Client: The target is an archaeal ribonuclease, with this sequence: MRAYNIGVDEAGRGPVIGPLVVCALAIPEGDYSILEKMGAKDSKSLSKTKRGVISRSIREKCMTRGWKLGVSICEPVKIDLNSIKSNLNTLEVELFSEAIKKTVPSRTGGAIYVDACDTDQDRFGNNVKLSLGNEWSKWDIISRHGHDQSNLLVGASSIIAKDVRDSAISDLSEKLGMDIGSGYPSDPKTKIAVVELISRGTPHDCLRWSWSTVKNAWLSLHNSPVPTRSDGGGNNSQTDLRAWSDSNHK

The starting minibinder is: GMSPERRRRYEAYQLRLKADQLIVKMLAEDAKKGFSEEDEAVLQESKRKLEEFKAEFERFLAE

In silico complex, binder last:
Amino acid sequence: MRAYNIGVDEAGRGPVIGPLVVCALAIPEGDYSILEKMGAKDSKSLSKTKRGVISRSIREKCMTRGWKLGVSICEPVKIDLNSIKSNLNTLEVELFSEAIKKTVPSRTGGAIYVDACDTDQDRFGNNVKLSLGNEWSKWDIISRHGHDQSNLLVGASSIIAKDVRDSAISDLSEKLGMDIGSGYPSDPKTKIAVVELISRGTPHDCLRWSWSTVKNAWLSLHNSPVPTRSDGGGNNSQTDLRAWSDSNHK
Amino acid sequence: GMSPERRRRYEAYQLRLKADQLIVKMLAEDAKKGFSEEDEAVLQESKRKLEEFKAEFERFLAE
Repeated sequence: MRAYNIGVDEAGRGPVIGPLVVCALAIPEGDYSILEKMGAKDSKSLSKTKRGVISRSIREKCMTRGWKLGVSICEPVKIDLNSIKSNLNTLEVELFSEAIKKTVPSRTGGAIYVDACDTDQDRFGNNVKLSLGNEWSKWDIISRHGHDQSNLLVGASSIIAKDVRDSAISDLSEKLGMDIGSGYPSDPKTKIAVVELISRGTPHDCLRWSWSTVKNAWLSLHNSPVPTRSDGGGNNSQTDLRAWSDSNHK
Repeated sequence: GMSPERRRRYEAYQLRLKADQLIVKMLAEDAKKGFSEEDEAVLQESKRKLEEFKAEFERFLAE
């Protein structure tokens, strides 16, 4: 009978293209050395290929050692709709909470280590705890900036989040028949892709329309403000089978 | 005068020209801050594509 600890991190907060991904990894307390041997502690210096290898190894442990993985994927349309009434920090809290809930039962208890997505790291942790609710009151939430570098489990969660996002970007590039780069505004390939993806009557759905990158480029190209984004009037027409299929692919 | 079909094509060419010009402008501004060799190659390819499209548009106008 074994206590679990959970590490949580995100990938894709800053990009103008693609989803925001949050990963929660729950492991039994005695299994930290296995993560260390995988090389999970140097996550920021890892290539895409090495992140993929480690991600697959972690998924194998989910099948063989009872590790649990929760992943939340937030598409650009939801990010943009959220920006109308809230902020990105509040959305991150919700996504962290969702990912955590997908790992282990709330009554298990233990420690949850999160990489803080707020200038006030304690506030972020408190908000995550509030979002999880009373069922999770036995859990200690430890929230720190740079936790992906200082905590092995958060580092592993960072690797998985990045790997999931890398796959989403690769799949999107293939579907578009276009090199979209990393999806970050500073990437020259991404800047080219953004202009291509707005050379239309509306920006492409894969873009974060609320980002200044899109707003500024659209204004320059079309001499008008970016169109208002919607989810299709609150019915199933905007979540047609193509959109549903693409969403399930991620 | 210009037929409706030719006018639509003209407008499409104009939009593509503006897009290609915007790309080169954005990348050239970034280059003033310093570029890697890979980023510089992306800028040069964008310049080549712009010049190639300008030639295509000139041929359309000459029809």

Consultant: All structures and changes in binding here are computed, and none is confirmed by measurement.

Client: What happens with L to D at position 15 and A to Y at position 19 of the binder?

Consultant: In the first helix, L15 packs against target S199 and L221, while A19 grazes those and V195. The mutant ranks far lower than the start, which remains the incumbent. Y19 packs against S199 and L221 and hydrogen-bonds to the S199 backbone, but D15 has no lasting contact. Lost hydrophobic packing or the bulky ring could be responsible.

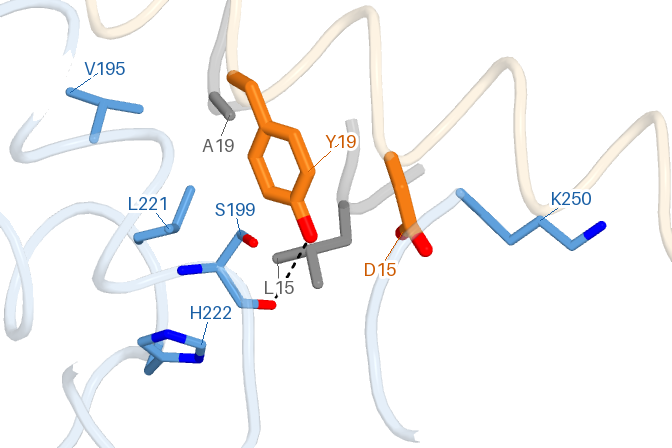
L to D at position 15 and A to Y at position 19, with old side chains gray, new ones orange and target residues, including S199 and L221, blue. Each close-up shows one of several predicted models, with close polar atoms joined by dashes; the text counts only contacts that most of the models share.

Client: How about M to E at position 26 with L to I at position 27?

Consultant: Both first-helix residues lie against target K191, and L27 also touches P188 and I192. This mutant ranks far worse. It has no reliable modelled pose, so the contacts cannot explain why.

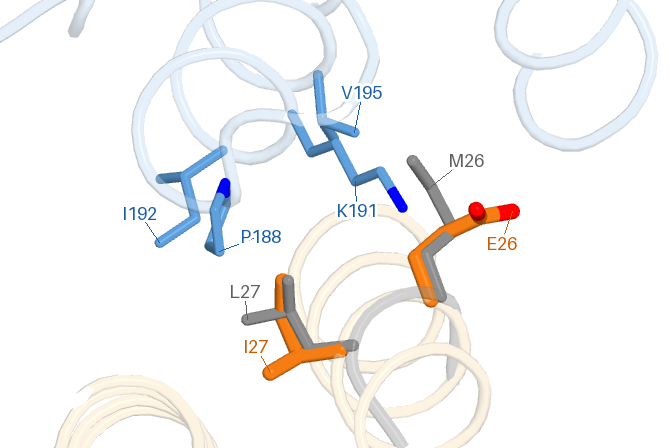
The substitutions at positions 26 and 27, near target P188, K191 and I192.

Client: And R to K at position 16 with F to L at position 35?

Consultant: R16, in the first helix, brushes target E196, and F35, in the loop, rests on target P188. The ranking is about level, so the incumbent stays. Neither new residue makes a steady contact, although keeping a positive charge at 16 may be enough.

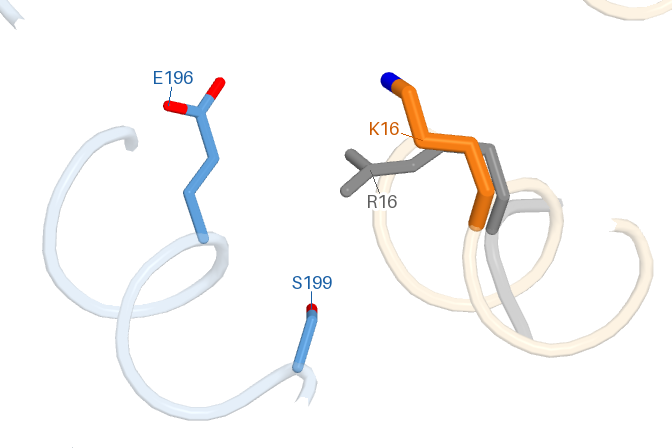
R to K at position 16, near target E196 and S199.

Client: What does E to A at position 38 do?

Consultant: E38, in the second helix, has no consistent contact with the target. The mutant ranks about the same and is not kept. A38 makes none either, so there is probably little to gain or lose.

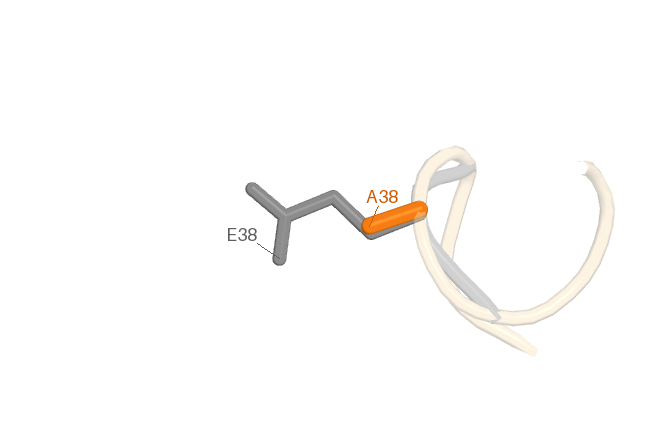
E to A at position 38, with no target residue close enough to draw.

Client: Next, A to G at position 19 and L to F at position 22?

Consultant: A19 sits at the edge of contact, while L22, a helical turn along, packs against target V195, A217 and S220. The pair ranks far lower. F22 keeps those partners and adds L221, and G19 only skims V195 and L221. Glycine may loosen the helix, or the ring may fit poorly.

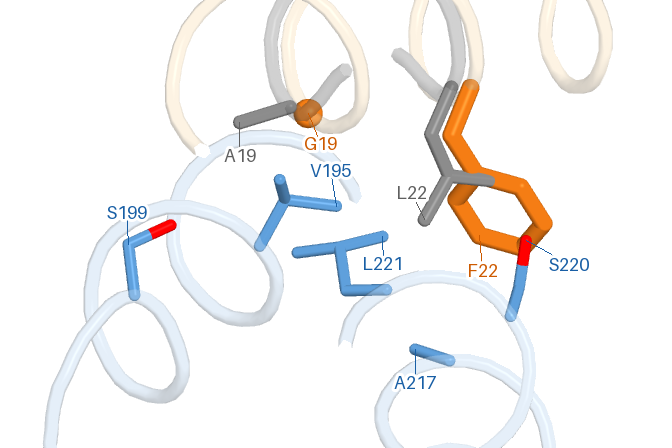
The substitutions at positions 19 and 22, near target V195, A217, S220 and L221.

Client: What about R to A at position 16?

Consultant: R16 has just that light touch on target E196, and the mutant ranks worse. A16 has no stable contact. I infer that a positive charge near the acidic E196 helps even without close pairing.

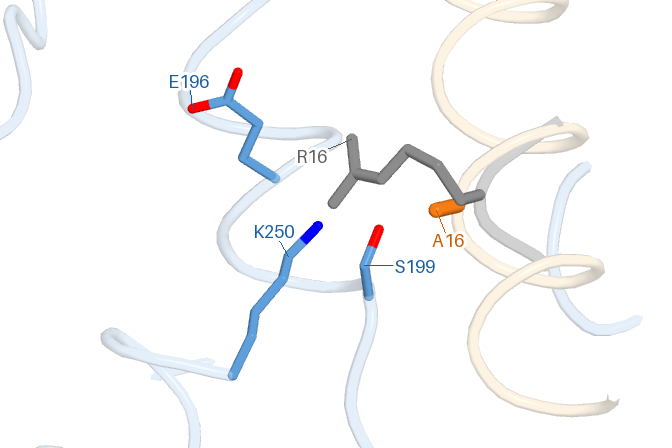
R to A at position 16, near target E196 and S199.

Client: And R to H at position 16 with K to I at position 18?

Consultant: R16 borders target E196, while K18, on the same helix, packs against target L221 and hydrogen-bonds to its backbone. Together the substitutions rank far worse. I18 keeps the packing without the bond, and H16 has no steady partner. Histidine is mostly uncharged, which may account for part of the drop.

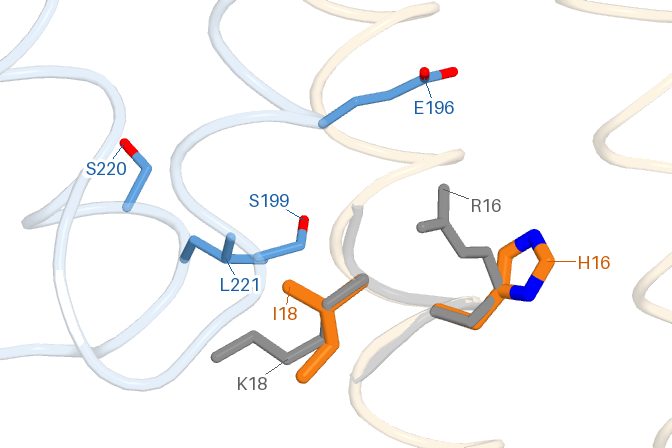
The substitutions at positions 16 and 18, near target E196 and L221.

Client: How do D to Y at position 20 and A to S at position 28 fare?

Consultant: Both are in the first helix, where D20 puts its negative charge close to that of target E196 and A28 makes no regular contact. The mutant ranks higher and becomes the incumbent, carrying both forward. Y20 hydrogen-bonds to E196, while S28 stays out of contact. Relief of charge repulsion is a plausible reason, though neither substitution is tested alone.

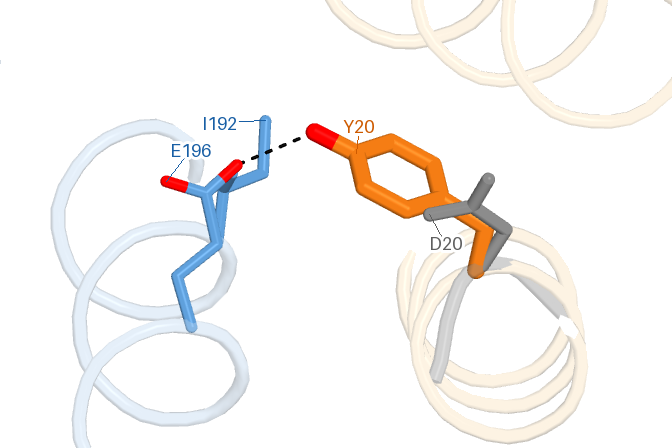
D to Y at position 20, near target I192 and E196.

Client: What follows from K to D at position 18?

Consultant: That replaces the lysine that packs against target L221 and bonds to its backbone. The ranking hardly moves, and the incumbent holds. D18 only grazes L221, and binder L22 loses contact with target A217. The lysine's hydrogen bond therefore seems dispensable.

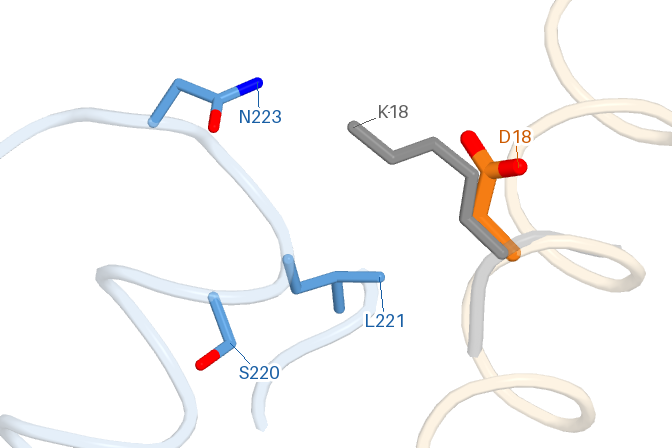
K to D at position 18, near target S220 and L221.

Client: And I to K at position 23?

Consultant: I23, in the first helix, nestles against target I192 and V195. The mutant ranks far lower. K23 still touches both and forms a salt bridge with target E196, but binder L15, Y20 and L27 lose their respective contacts with S199, E196 and K191. The ion pair probably cannot repay the cost of putting a charge on a hydrophobic patch.

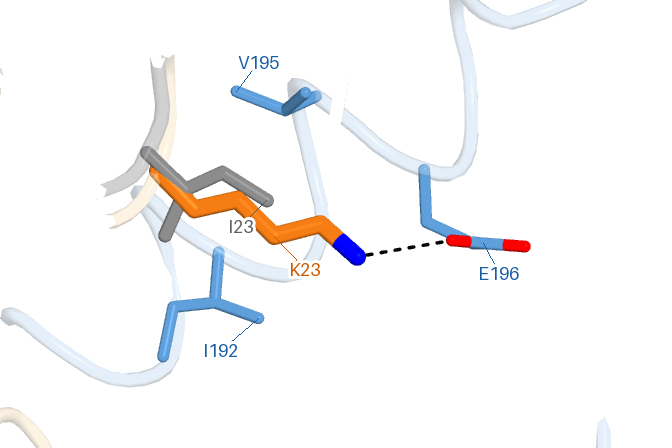
I to K at position 23, with the old binder laid onto the new pose, near target I192, V195 and E196.

Client: What about M to Q at position 26 with L to W at position 27?

Consultant: M26 leans on target K191, and L27 covers P188, K191 and I192. Against the incumbent, this ranks far worse. Its pose is too uncertain to interpret, so added polarity at 26 and added bulk at 27 are only suspects.

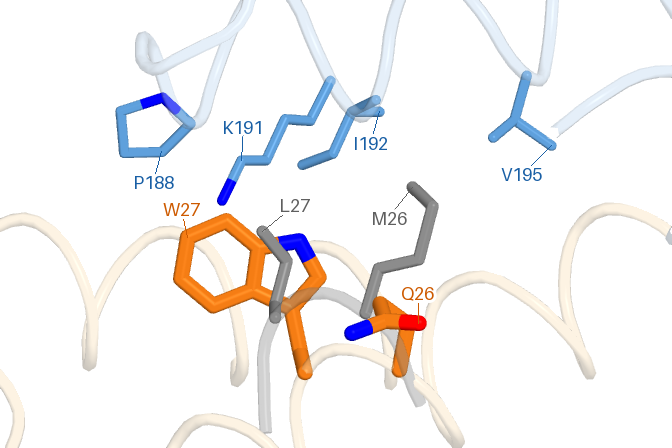
The substitutions at positions 26 and 27, near target P188, K191, I192 and V195.

Client: How does A to M at position 19 do?

Consultant: A19 scarcely reaches target V195, S199 and L221. The mutant ranks better and takes over as the incumbent. M19 packs against all of them and E196, suggesting that a flexible, nonpolar chain fills space that alanine leaves open. Binder R16 gains a salt bridge with E196 and binder V42 reaches target P188, while Y20 loses its hydrogen bond and L15 its contact with S199.

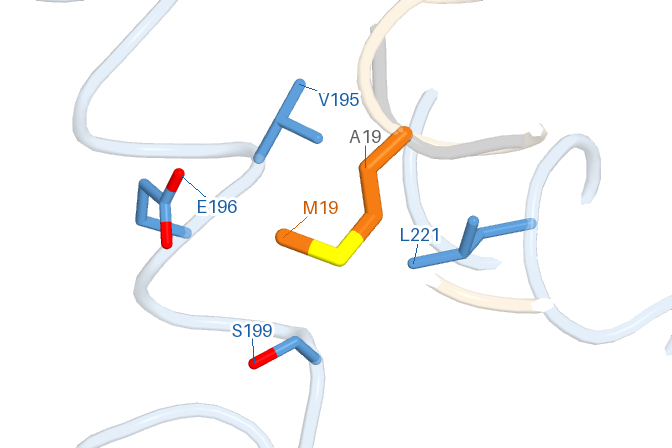
A to M at position 19, near target V195, E196, S199 and L221.

Client: Then L to F at position 15 with M to Q at position 26?

Consultant: L15 now rests on target L221, and M26 on target K191. The combination ranks far lower, and no dependable pose emerges. Every mutant with a polar residue at 26 shares that fate, which hints that methionine matters, but each also carries another substitution.

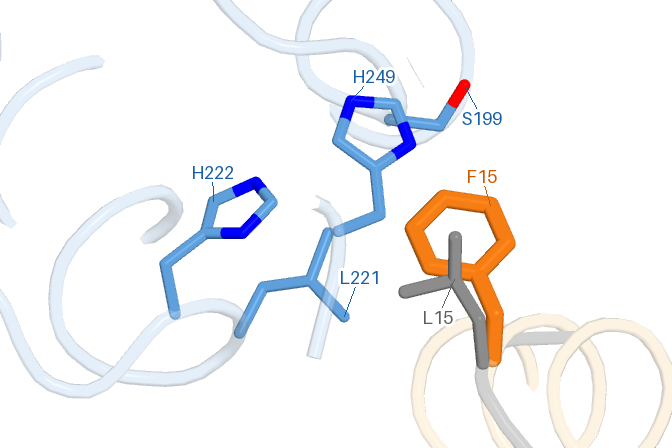
L to F at position 15, with the mutant laid onto the earlier design's pose, near target S199, L221 and H222.

Client: And R to D at position 16?

Consultant: In the incumbent, R16 forms a salt bridge with target E196. The mutant ranks lower. D16 finds no steady partner, although binder M26 picks up target V195. As with alanine, losing the positive charge is the likely cost.

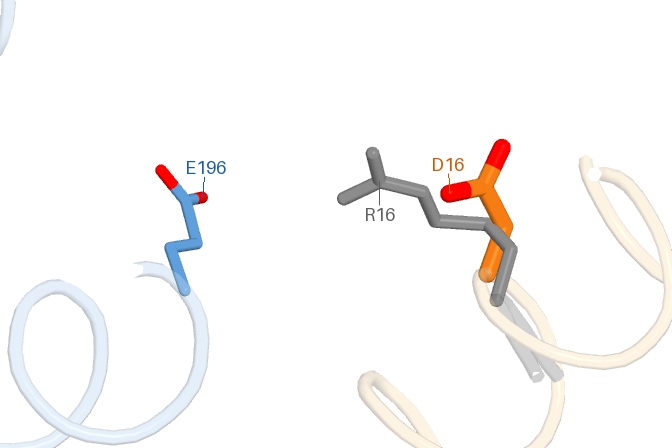
R to D at position 16, near target E196.

Client: What about K to R at position 18 with E to M at position 40?

Consultant: K18 now only brushes target L221, and E40, in the second helix, has no persistent contact. The mutant ranks about the same and is not adopted. R18 and M40 engage the target no more than their predecessors, which fits peripheral roles.

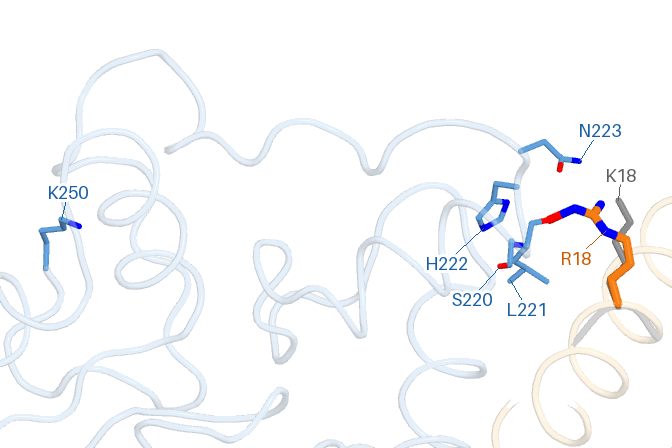
K to R at position 18, near target S220, L221 and H222.

Client: Which design is best overall?

Consultant: The incumbent, which carries A to M at position 19, D to Y at position 20 and A to S at position 28. It ranks far higher than the start, and its interface is predicted with confidence. Its sequence is: GMSPERRRRYEAYQLRLKMYQLIVKMLSEDAKKGFSEEDEAVLQESKRKLEEFKAEFERFLAE

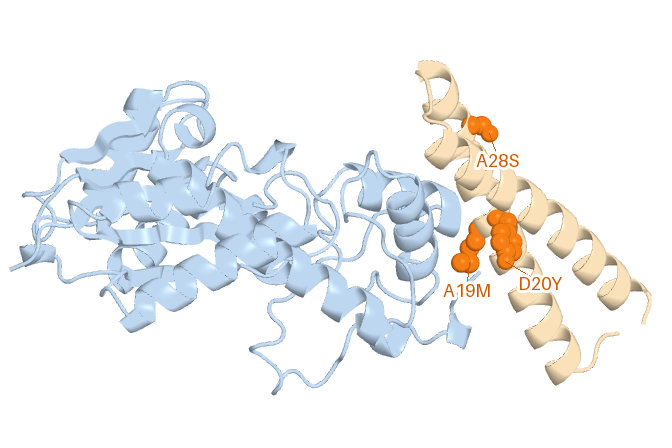
The whole final complex, with the target pale blue, the binder pale orange and side chains that differ from the start as orange spheres.

Client: So what does this target want from a binder?

Consultant: The predictions favor a nonpolar face on the binder's first helix, where L15, M19, L22, I23, M26 and L27 cover the target's helical surface from P188 through V195 and on to A217 and L221. The clearest evidence is for methionine over alanine at 19 and isoleucine over lysine at 23. Positions 15, 22, 26 and 27 change only in paired substitutions, so their individual needs are less certain.

Around that face, the predictions favor a positive residue at 16 and probably a neutral one at 20, both near target E196. In the final model, binder D30 and E38 form salt bridges with target K191 and K189 respectively, and binder F35, D39 and V42 pack around target P188. Positions 18, 35, 38 and 40 tolerate some change.

Avoid a charge at 23 or an acid near E196, and be wary of polar residues at 15 and 26, glycine at 19, or aromatic rings within the nonpolar face. A new salt bridge or hydrogen bond is no guarantee of stronger predicted binding.